Designing a minibinder against a BlaI/MecI/CopY family regulator

The surface this binder covers is mostly helical, a stretch of hydrophobic side chains bordered by charged ones. It belongs to a BlaI/MecI/CopY family transcriptional regulator from Lachnospiraceae, and the binder lays two helices across it. All structures and outcomes here are computed predictions, unverified by measurement.

Target sequence: MNRKTLSPRQLQVMEILWEAKEGMTASAIVKSSPDLQINTVQASLRSLVAKKYVQVGDIVYSGTVLSRSYIPLVSREEYLEMSCRQLSRLSGPSLVFANFIQAEKNEALLDELEEMIQQRKKELKEGE

Starting binder, 63 residues: DEEEEFNYEQIKSILKLLLRYLRKVKKKKKKGEISEAEKKVVERITDFIIEFLEAFLKEADNS

A model of the two together, with the target as the first chain:
């Protein structure tokens, strides 16, 4: 079952939840990133619950106040697999990917991509 | 009825997540700490990235 794609802001919130070992309150999520505001996080969580990416978890302390925590329903791995399938069907994403690669300044990342391609080519030859 | 629209920023965000995840799992694999579930996900993501790059190369050759 495919779920709707997330906006960059919603994905930012999901990344914070995926890195946590336990559910997080909206306040804890805001504290994790300086560019997030409480109203934005609460709106994102409401949307993520509606999209069934997140569920409401236990009541926990946020400082001295009891607050609702949030738990991811969709794992990072599930989202990545689903996203890969959806992106594979796009006829135009190669230009976006090329722009991403050309803009990437991290040589170690580019070396990783090259290594992945070479390993796949080796596997294809051996499966023949 | 599901829409499959992606804008450039969404695609870029997803690619960064994929690469960050692969980097983390690659380090775990060297330590022998990778689970079977993680192996399967890495394999699927790797196949996707290679198919994506190959599609890009084919478009460049066709121009």
């Amino acid at each position: 079952m495919n779920r709707k794609t997330l906006s960059p802001r919603q994905l930012q919130v999901m990344e914070i939840l995926w890195e946590a070992k336990e559910g997080m309150t909206a306040s804890a999520i805001v504290k994790s990133s300086p560019d997030l505001q409480i109203n934005t996080v609460q709106a994102s969580l409401r949307s993520l619950v509606a999209k069934k990416y997140v569920q409401v978890g236990d009541i926990v302390y946020s400082g001295t106040v009891l607050s609702r925590s949030y738990i991811p329903l969709v794992s990072r791995e599930e989202y990545l697999e689903m996203s890969c399938r959806q992106l594979s069907r796009l006829s135009g994403p190669s230009l976006v990917f090329a722009n991403f690669i050309q803009a990437e300044k991290n040589e170690a990342l580019l070396d990783e991509l090259e290594e992945m391609i070479q390993q796949r080519k080796k596997e294809l030859k051996e499966g023949e | 009825d599901e829409e499959e629209e992606f804008n450039y920023e969404q695609i870029k965000s997803i690619l960064k997540l994929l690469l960050r995840y692969l980097r983390k799992v690659k380090k775990k694999k060297k330590k022998g700490e990778i689970s079977e579930a993680e192996k399967k996900v890495v394999e699927r993501i790797t196949d996707f990235i290679i198919e994506f790059l190959e599609a890009f190369l084919k478009e460049a050759d066709n121009s």

Every mutation is in the binder, and each mutant is made from, and compared with, the best design so far.

Q: Binder E59, late in the second helix, grazes target S94. Relative to the starting design, would E59D be expected to raise or lower binding?

A: Neither; it would likely leave binding unchanged. The shorter aspartate hydrogen-bonds to target S94, but binder I50 loses target I117. The mutation is not kept.

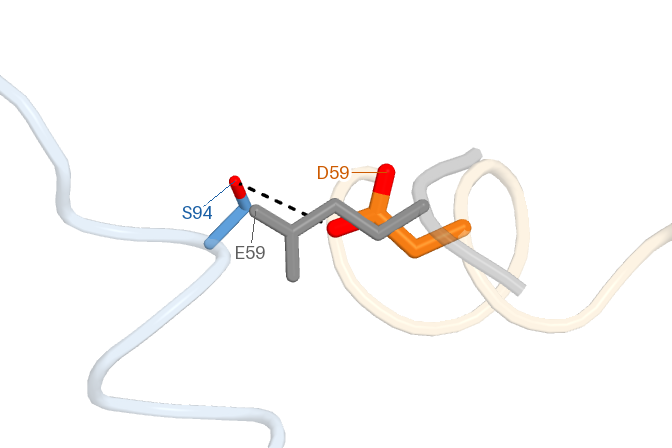
E59D near target S94, with the old binder overlaid on the new pose, the old side chain gray, the new one orange and target residues blue. The close-ups each come from a single predicted structure, whose polar contacts are dashed; the description keeps to bonds found in a majority of the models.

Q: In the first helix, binder Y8 touches target N99, L19 meets target L109 and L113, and R23 pairs with target E112. In the second, I49 grazes target L113 and M116. After Y8D, L19K, R23W and I49V, is the binder predicted to bind more or less avidly?

A: Less avidly, it seems, and the mutant is dropped. No reliable pose emerges, so its contacts are unknown. A lysine facing two leucines is a plausible cost, but is not tested alone.

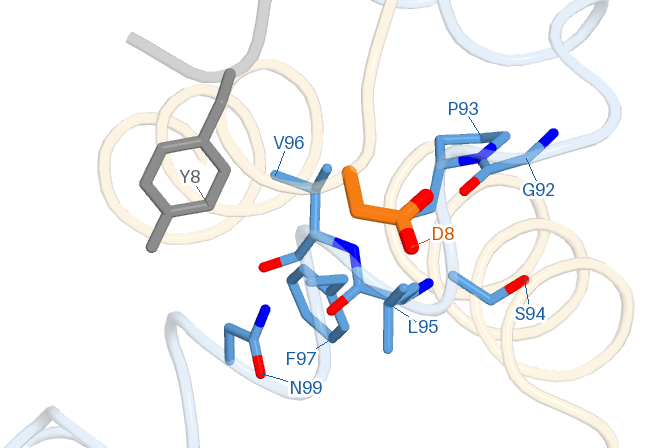
Y8D overlaid on the earlier pose, near target residues G92 to F97 and N99.

Q: Binder F6, in the opening loop, touches target T5, Q86, L87 and L90, while F52 in the second helix meets target P93 and F97. Hypothetically, would F6T with F52W make binding worse or better?

A: Neither, the model says, and both are set aside. Threonine makes no lasting contact, while tryptophan adds target L87. The changes may offset each other, or both may matter little.

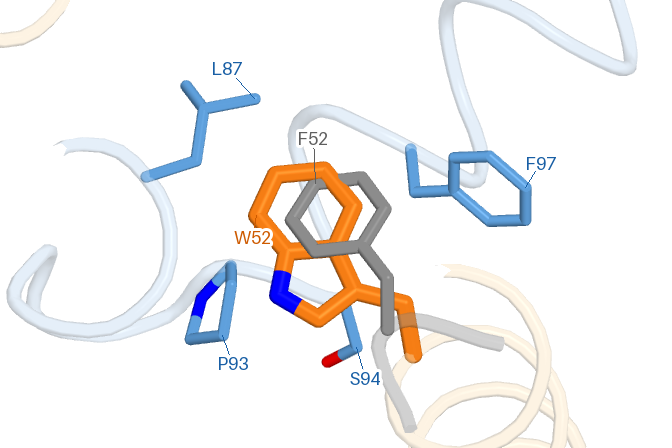
F52W with target L87, P93, S94 and F97.

Q: Binder E4 in the loop has no stable partner, and L15 in the first helix rests on target F100. Would E4Q with L15V be expected to raise or lower binding?

A: Neither, most likely, so they are not retained. Glutamine reaches target Q86, and valine touches target F97 and F100. A smaller hydrophobic side chain seems tolerable at 15.

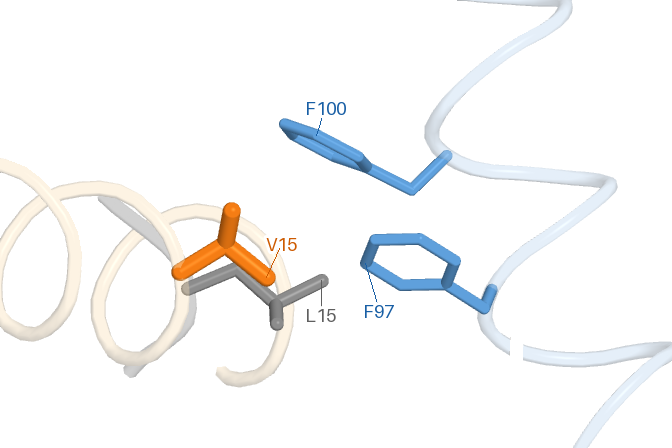
L15V with target F97 and F100.

Q: Binder F48, midway along the second helix, lies against target C84, L87 and S88. After F48V, is binding predicted to be more or less avid?

A: More avid, it seems, and this becomes the best design so far. Valine keeps target C84 and L87. Binder Y8 gains a hydrogen bond to the backbone of target F100 and binder I11 reaches target L90, though salt bridges to target E15 and E112 disappear. Perhaps the smaller side chain lets the helices settle more comfortably.

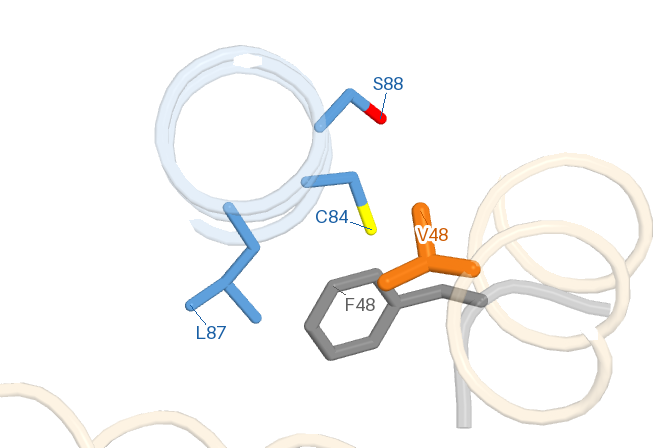
F48V with target C84, L87 and S88.

Q: Binder F56, late in the second helix, touches target F97 and A98. Hypothetically, would F56Y make binding worse or better?

A: Neither, by prediction, and it is not adopted here. Tyrosine holds both contacts and adds target S94, so there appears to be room for a hydroxyl but little reward.

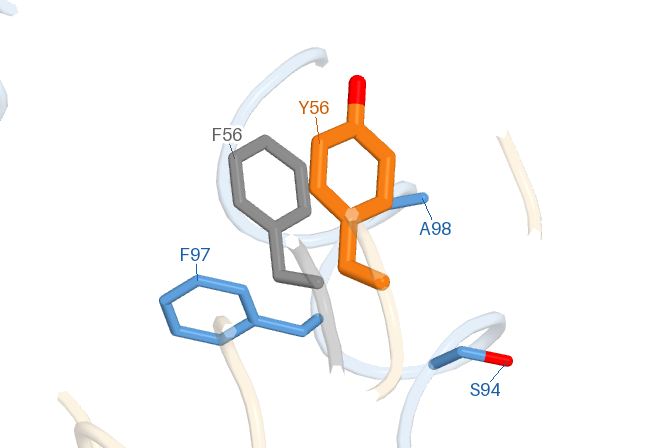
F56Y with target S94, F97 and A98.

Q: Binder F6 touches target Q86 and L90, and S13 grazes target P8 and L11. In the second helix, R44 pairs with target E81 and touches C84, while E59 hydrogen-bonds to target S94. Would F6I, S13A, R44F and E59R be expected to raise or lower binding?

A: Lower it, most likely, and all are discarded. Isoleucine keeps the loop contacts, and alanine has no steady partner. Phenylalanine lies against target E81, C84 and R85 but cannot form the salt bridge, and arginine barely reaches target S94. Losing these two polar links may contribute.

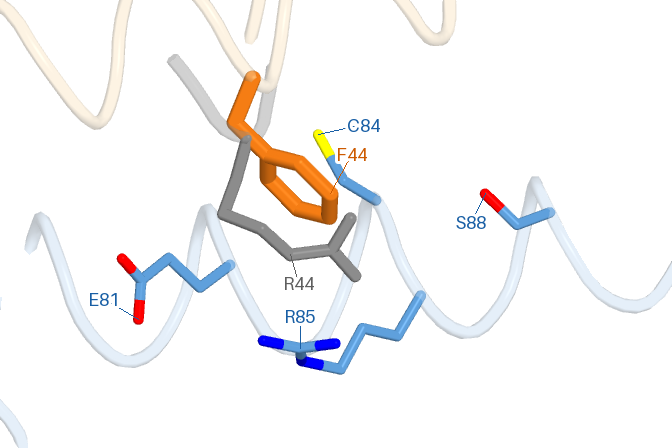
R44F with target E81, C84, R85 and S88.

Q: Late in the first helix, binder R23 touches target A108 and E112, while K24 pairs with target E19 near the like-charged target R76. After R23I and K24R, is binding predicted to be more or less avid?

A: More avid, it seems, and both carry forward. Isoleucine keeps the contacts at 23, and arginine keeps the salt bridge while also lying against target R76. Binder L22 and K26 now reach target E112, the lysine forming a salt bridge. Removing the neighbouring charge at 23 may favor that pairing, though neither mutation is isolated.

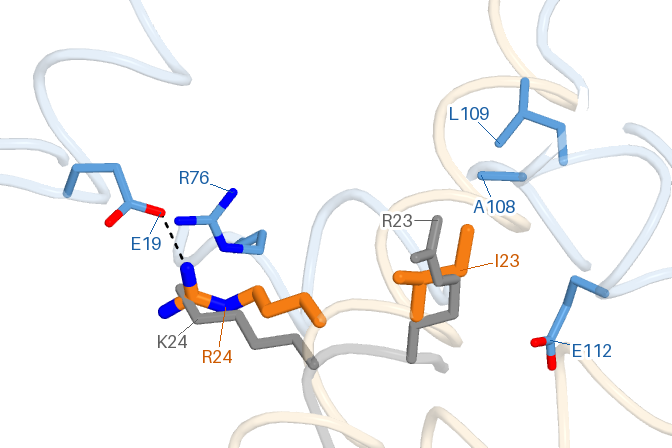
R23I and K24R with target E19, R76, A108, L109 and E112.

Q: Binder K16, in the middle of the first helix, touches target F100 and L109 and pairs with target E104. Binder E51 grazes target S88. Hypothetically, would K16P with E51I make binding worse or better?

A: Neither, in the model, and they are left behind. Proline retains only target F100, and isoleucine finds no stable partner. The salt bridge seems dispensable, although proline usually strains a helix and the contacts do not explain why it is tolerated.

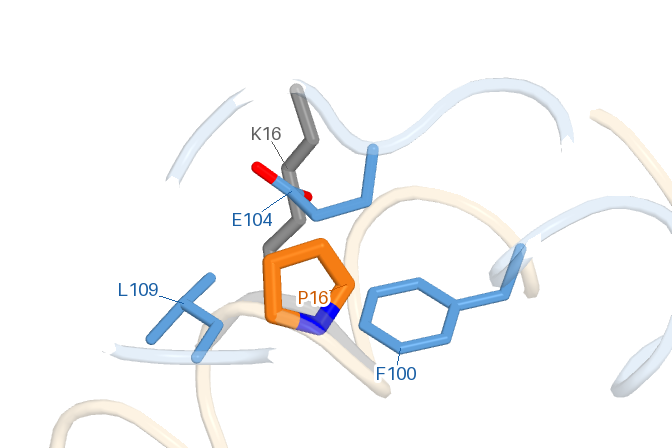
K16P with target F100, E104 and L109.

Q: Binder S13 grazes target P8, I23 touches target A108 and E112, R24 engages target E19 and R76, and I45 meets target C84. Would S13H, I23V, R24H and I45V be expected to raise or lower binding?

A: Lower it, most likely, so none is kept. H13 rests on target P8 and V45 retains target C84, but V23 loses target A108 and H24 has no lasting contact. Histidine, short and mostly uncharged, is probably a poor partner for target E19, though the blame may be shared.

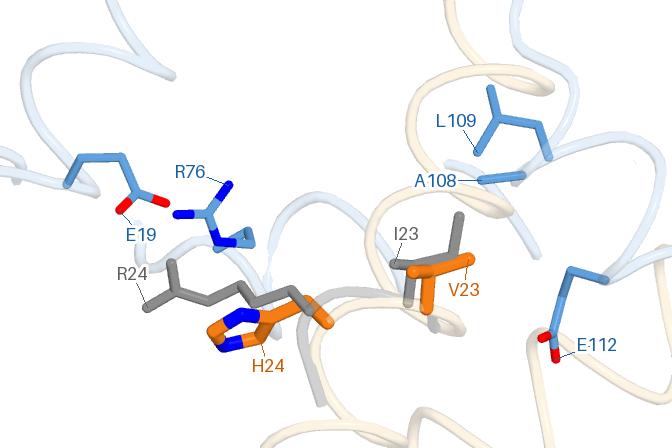
I23V and R24H with target E19, R76, A108, L109 and E112.

Q: Binder I14 touches target L87, R44 pairs with target E81, I45 meets target C84, and I49 meets target F97 and M116. After I14L, R44I, I45L and I49V, is binding predicted to be more or less avid?

A: Far less avid, it seems, and the mutant is rejected. The new leucines at 14 and 45 add target S83 and L80 respectively, but I44 cannot form the salt bridge and V49 loses target F97. Reshaping three hydrophobic side chains together may also disturb the packing between the binder's helices.

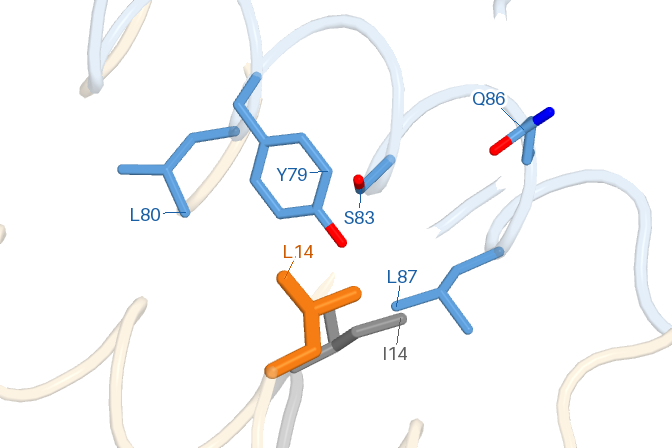
I14L with target Y79, L80, S83, Q86 and L87.

Q: Binder L15 touches target F97 and F100, and A37, early in the second helix, grazes target E77. Hypothetically, would L15F with A37R make binding worse or better?

A: Better, the model predicts, and both join the best design so far. Phenylalanine spans target L87, V96, F97 and F100, while arginine lies against target E77 and forms a salt bridge with E81. Fuller hydrophobic packing and a complementary charge could each help.

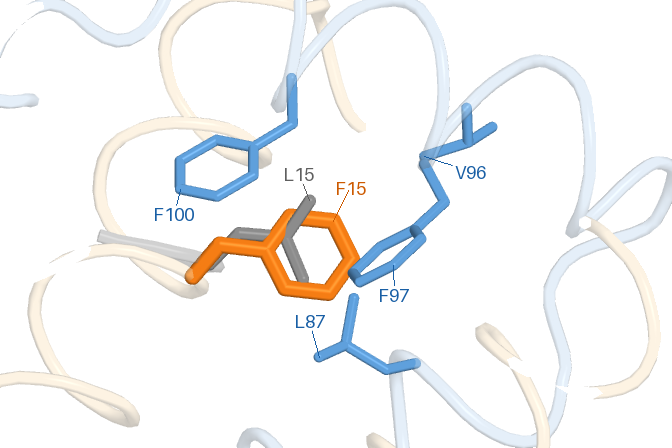
L15F with target L87, V96, F97 and F100.

Q: Binder F6 now touches target T5, Q86 and L90. Would F6Y be expected to raise or lower binding?

A: Neither; binding would likely stay the same, and phenylalanine remains. Tyrosine keeps only target Q86, suggesting that this loop's other contacts contribute little.

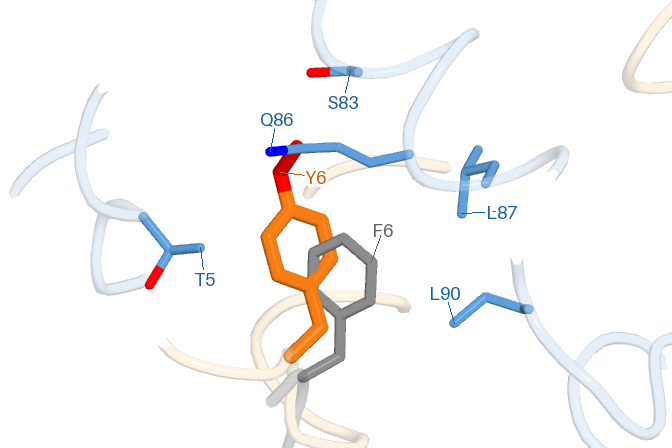
F6Y with target T5, S83, Q86, L87 and L90.

Q: Binder Y8 hydrogen-bonds to the backbone of target N99 and F100, and F52 covers target L87, P93, V96 and F97. After Y8A and F52I, is binding predicted to be more or less avid?

A: Apparently neither, and the pair is not kept. Alanine merely grazes target V96, while isoleucine touches target P93, S94 and F97. The hydrogen bonds look optional, and a non-aromatic hydrophobic residue may suffice at 52.

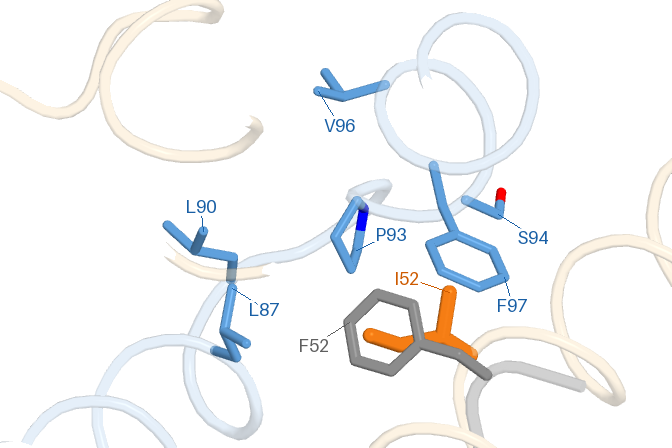
F52I with target L87, L90, P93, S94, V96 and F97.

Q: Binder R24 pairs with target E19, and V41 in the second helix sits against target E77, L80 and E81. Hypothetically, would R24Y with V41K make binding worse or better?

A: Far worse, by prediction, and both are dropped. Neither new side chain holds a steady contact, and the pose shifts. Lysine might seem suited to the glutamates, but may fit poorly where valine meets target L80. Losing the salt bridge at 24 could also matter.

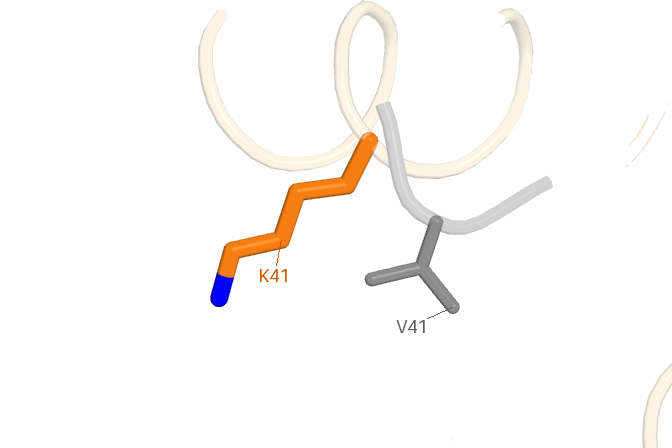
V41K, with the old binder overlaid on the new pose and no target residue near enough to draw.

Q: Binder F6 touches target T5, Q86 and L90. Binder K12 and K16 both meet target F100, with K16 also reaching target L109 and pairing with E104. Binder L17 covers target L11, E15, Y79 and L80. Would F6M, K12E, K16G and L17F be expected to raise or lower binding?

A: Neither, most likely, and none carries forward. Methionine keeps target Q86 and L90, and phenylalanine adds target W18 and R76. Glutamate sits near the like-charged target E104, and glycine gives up the salt bridge. Gains and losses may cancel.

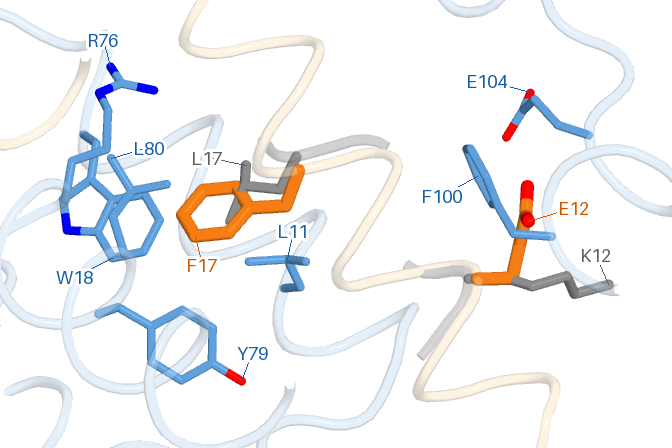
L17F and K12E with target L11, W18, R76, Y79, L80, F100 and E104.

Q: Binder F6 and L17 have those same contacts, Q10 touches target T5 and hydrogen-bonds to the backbone of target L6, and V48 meets target C84 and L87. After F6A, Q10R, L17G and V48F, is binding predicted to be more or less avid?

A: Far less avid, it seems, with no trustworthy pose, so the mutant is discarded. Glycine removes a well-connected side chain and tends to weaken helices, while V48F reverses an earlier gain. Both are plausible causes, but neither is isolated here.

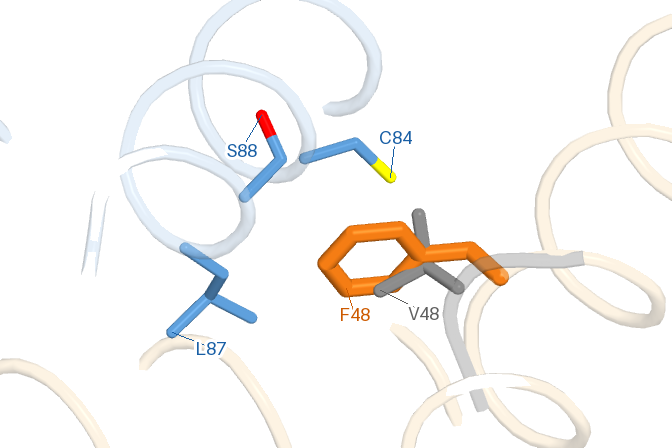
V48F with target C84, L87 and S88.

Q: Binder K12 touches target F100, and L18 grazes target L80, C84 and L87. Binder L53 meets target F97, L113 and I117, and F56 touches target A98. Hypothetically, would K12M, L18M, L53A and F56Y make binding worse or better?

A: Better, the model predicts, and all four are kept. M12 stays on target F100, M18 settles on target L87, A53 retains only target F97, and Y56 spans target F97, A98 and I101. Trimming 53 may make room for the tyrosine, which alone made no clear difference earlier. The methionines could also contribute.

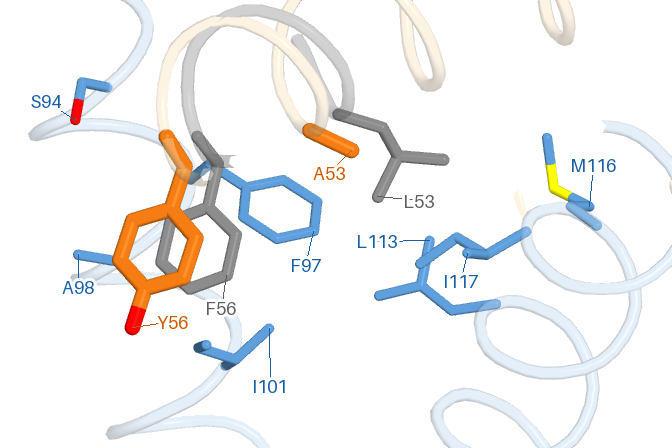
F56Y and L53A with target S94, F97, A98, I101, L113, M116 and I117.

Q: In the second helix, binder I50 touches target M116 and R120, and E51 grazes target S88. Would I50L with E51R be expected to raise or lower binding?

A: Neither, most likely, and they are not taken up. Leucine adds target I117, while arginine only brushes target L87, S88, L90 and P93. Position 51 seems too peripheral for its charge to matter much.

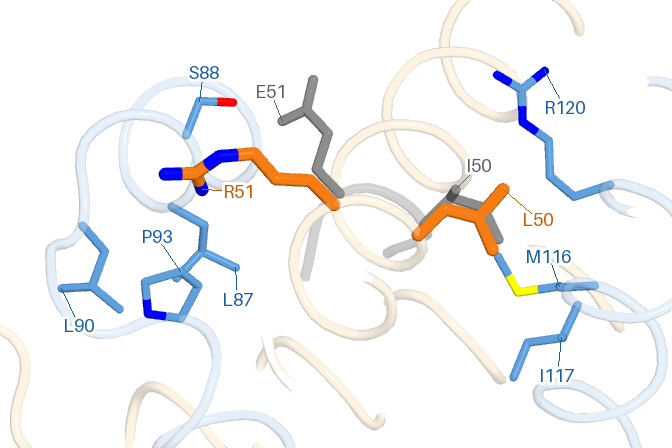
I50L and E51R with target L87, S88, L90, P93, M116, I117 and R120.

The best design overall carries K12M, L15F, L18M, R23I, K24R, A37R, F48V, L53A and F56Y. It is predicted to bind far better than the starting design, with a confidently modelled interface.

Final binder: DEEEEFNYEQIMSIFKLMLRYLIRVKKKKKKGEISEREKKVVERITDVIIEFAEAYLKEADNS

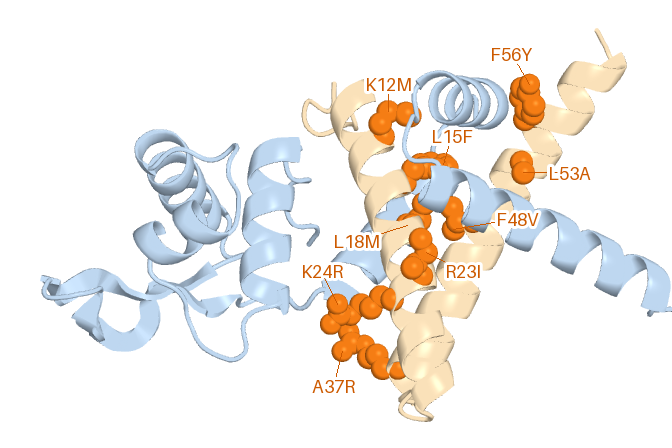
The final complex, with the target pale blue, the binder pale orange and side chains that differ from the start shown as orange spheres.

What does this target want from a binder? The predictions favor hydrophobic side chains across the middle of the interface. Binder F15 and F52 cover the patch around target L87, V96 and F97, binder L17 and V41 flank target L80, and binder L19 faces target L109 and L113. Size needs matching to the site: valine is favored over phenylalanine at binder position 48, the one gain traced to a single mutation, and A53 with Y56 belongs to a favored combination near target F97.

At the edges, the predictions favor long, positive binder side chains facing target glutamates: R24 at E19, K26 at E112 and E115, and R37 at E81. Binder positions 6, 16 and 51 look permissive. The combinations to avoid are those that put lysine at binder position 19 or 41, put glycine at 17, shorten I49, or remove the positive charge at 24 or 44, although each warning comes from mutants carrying more than one change.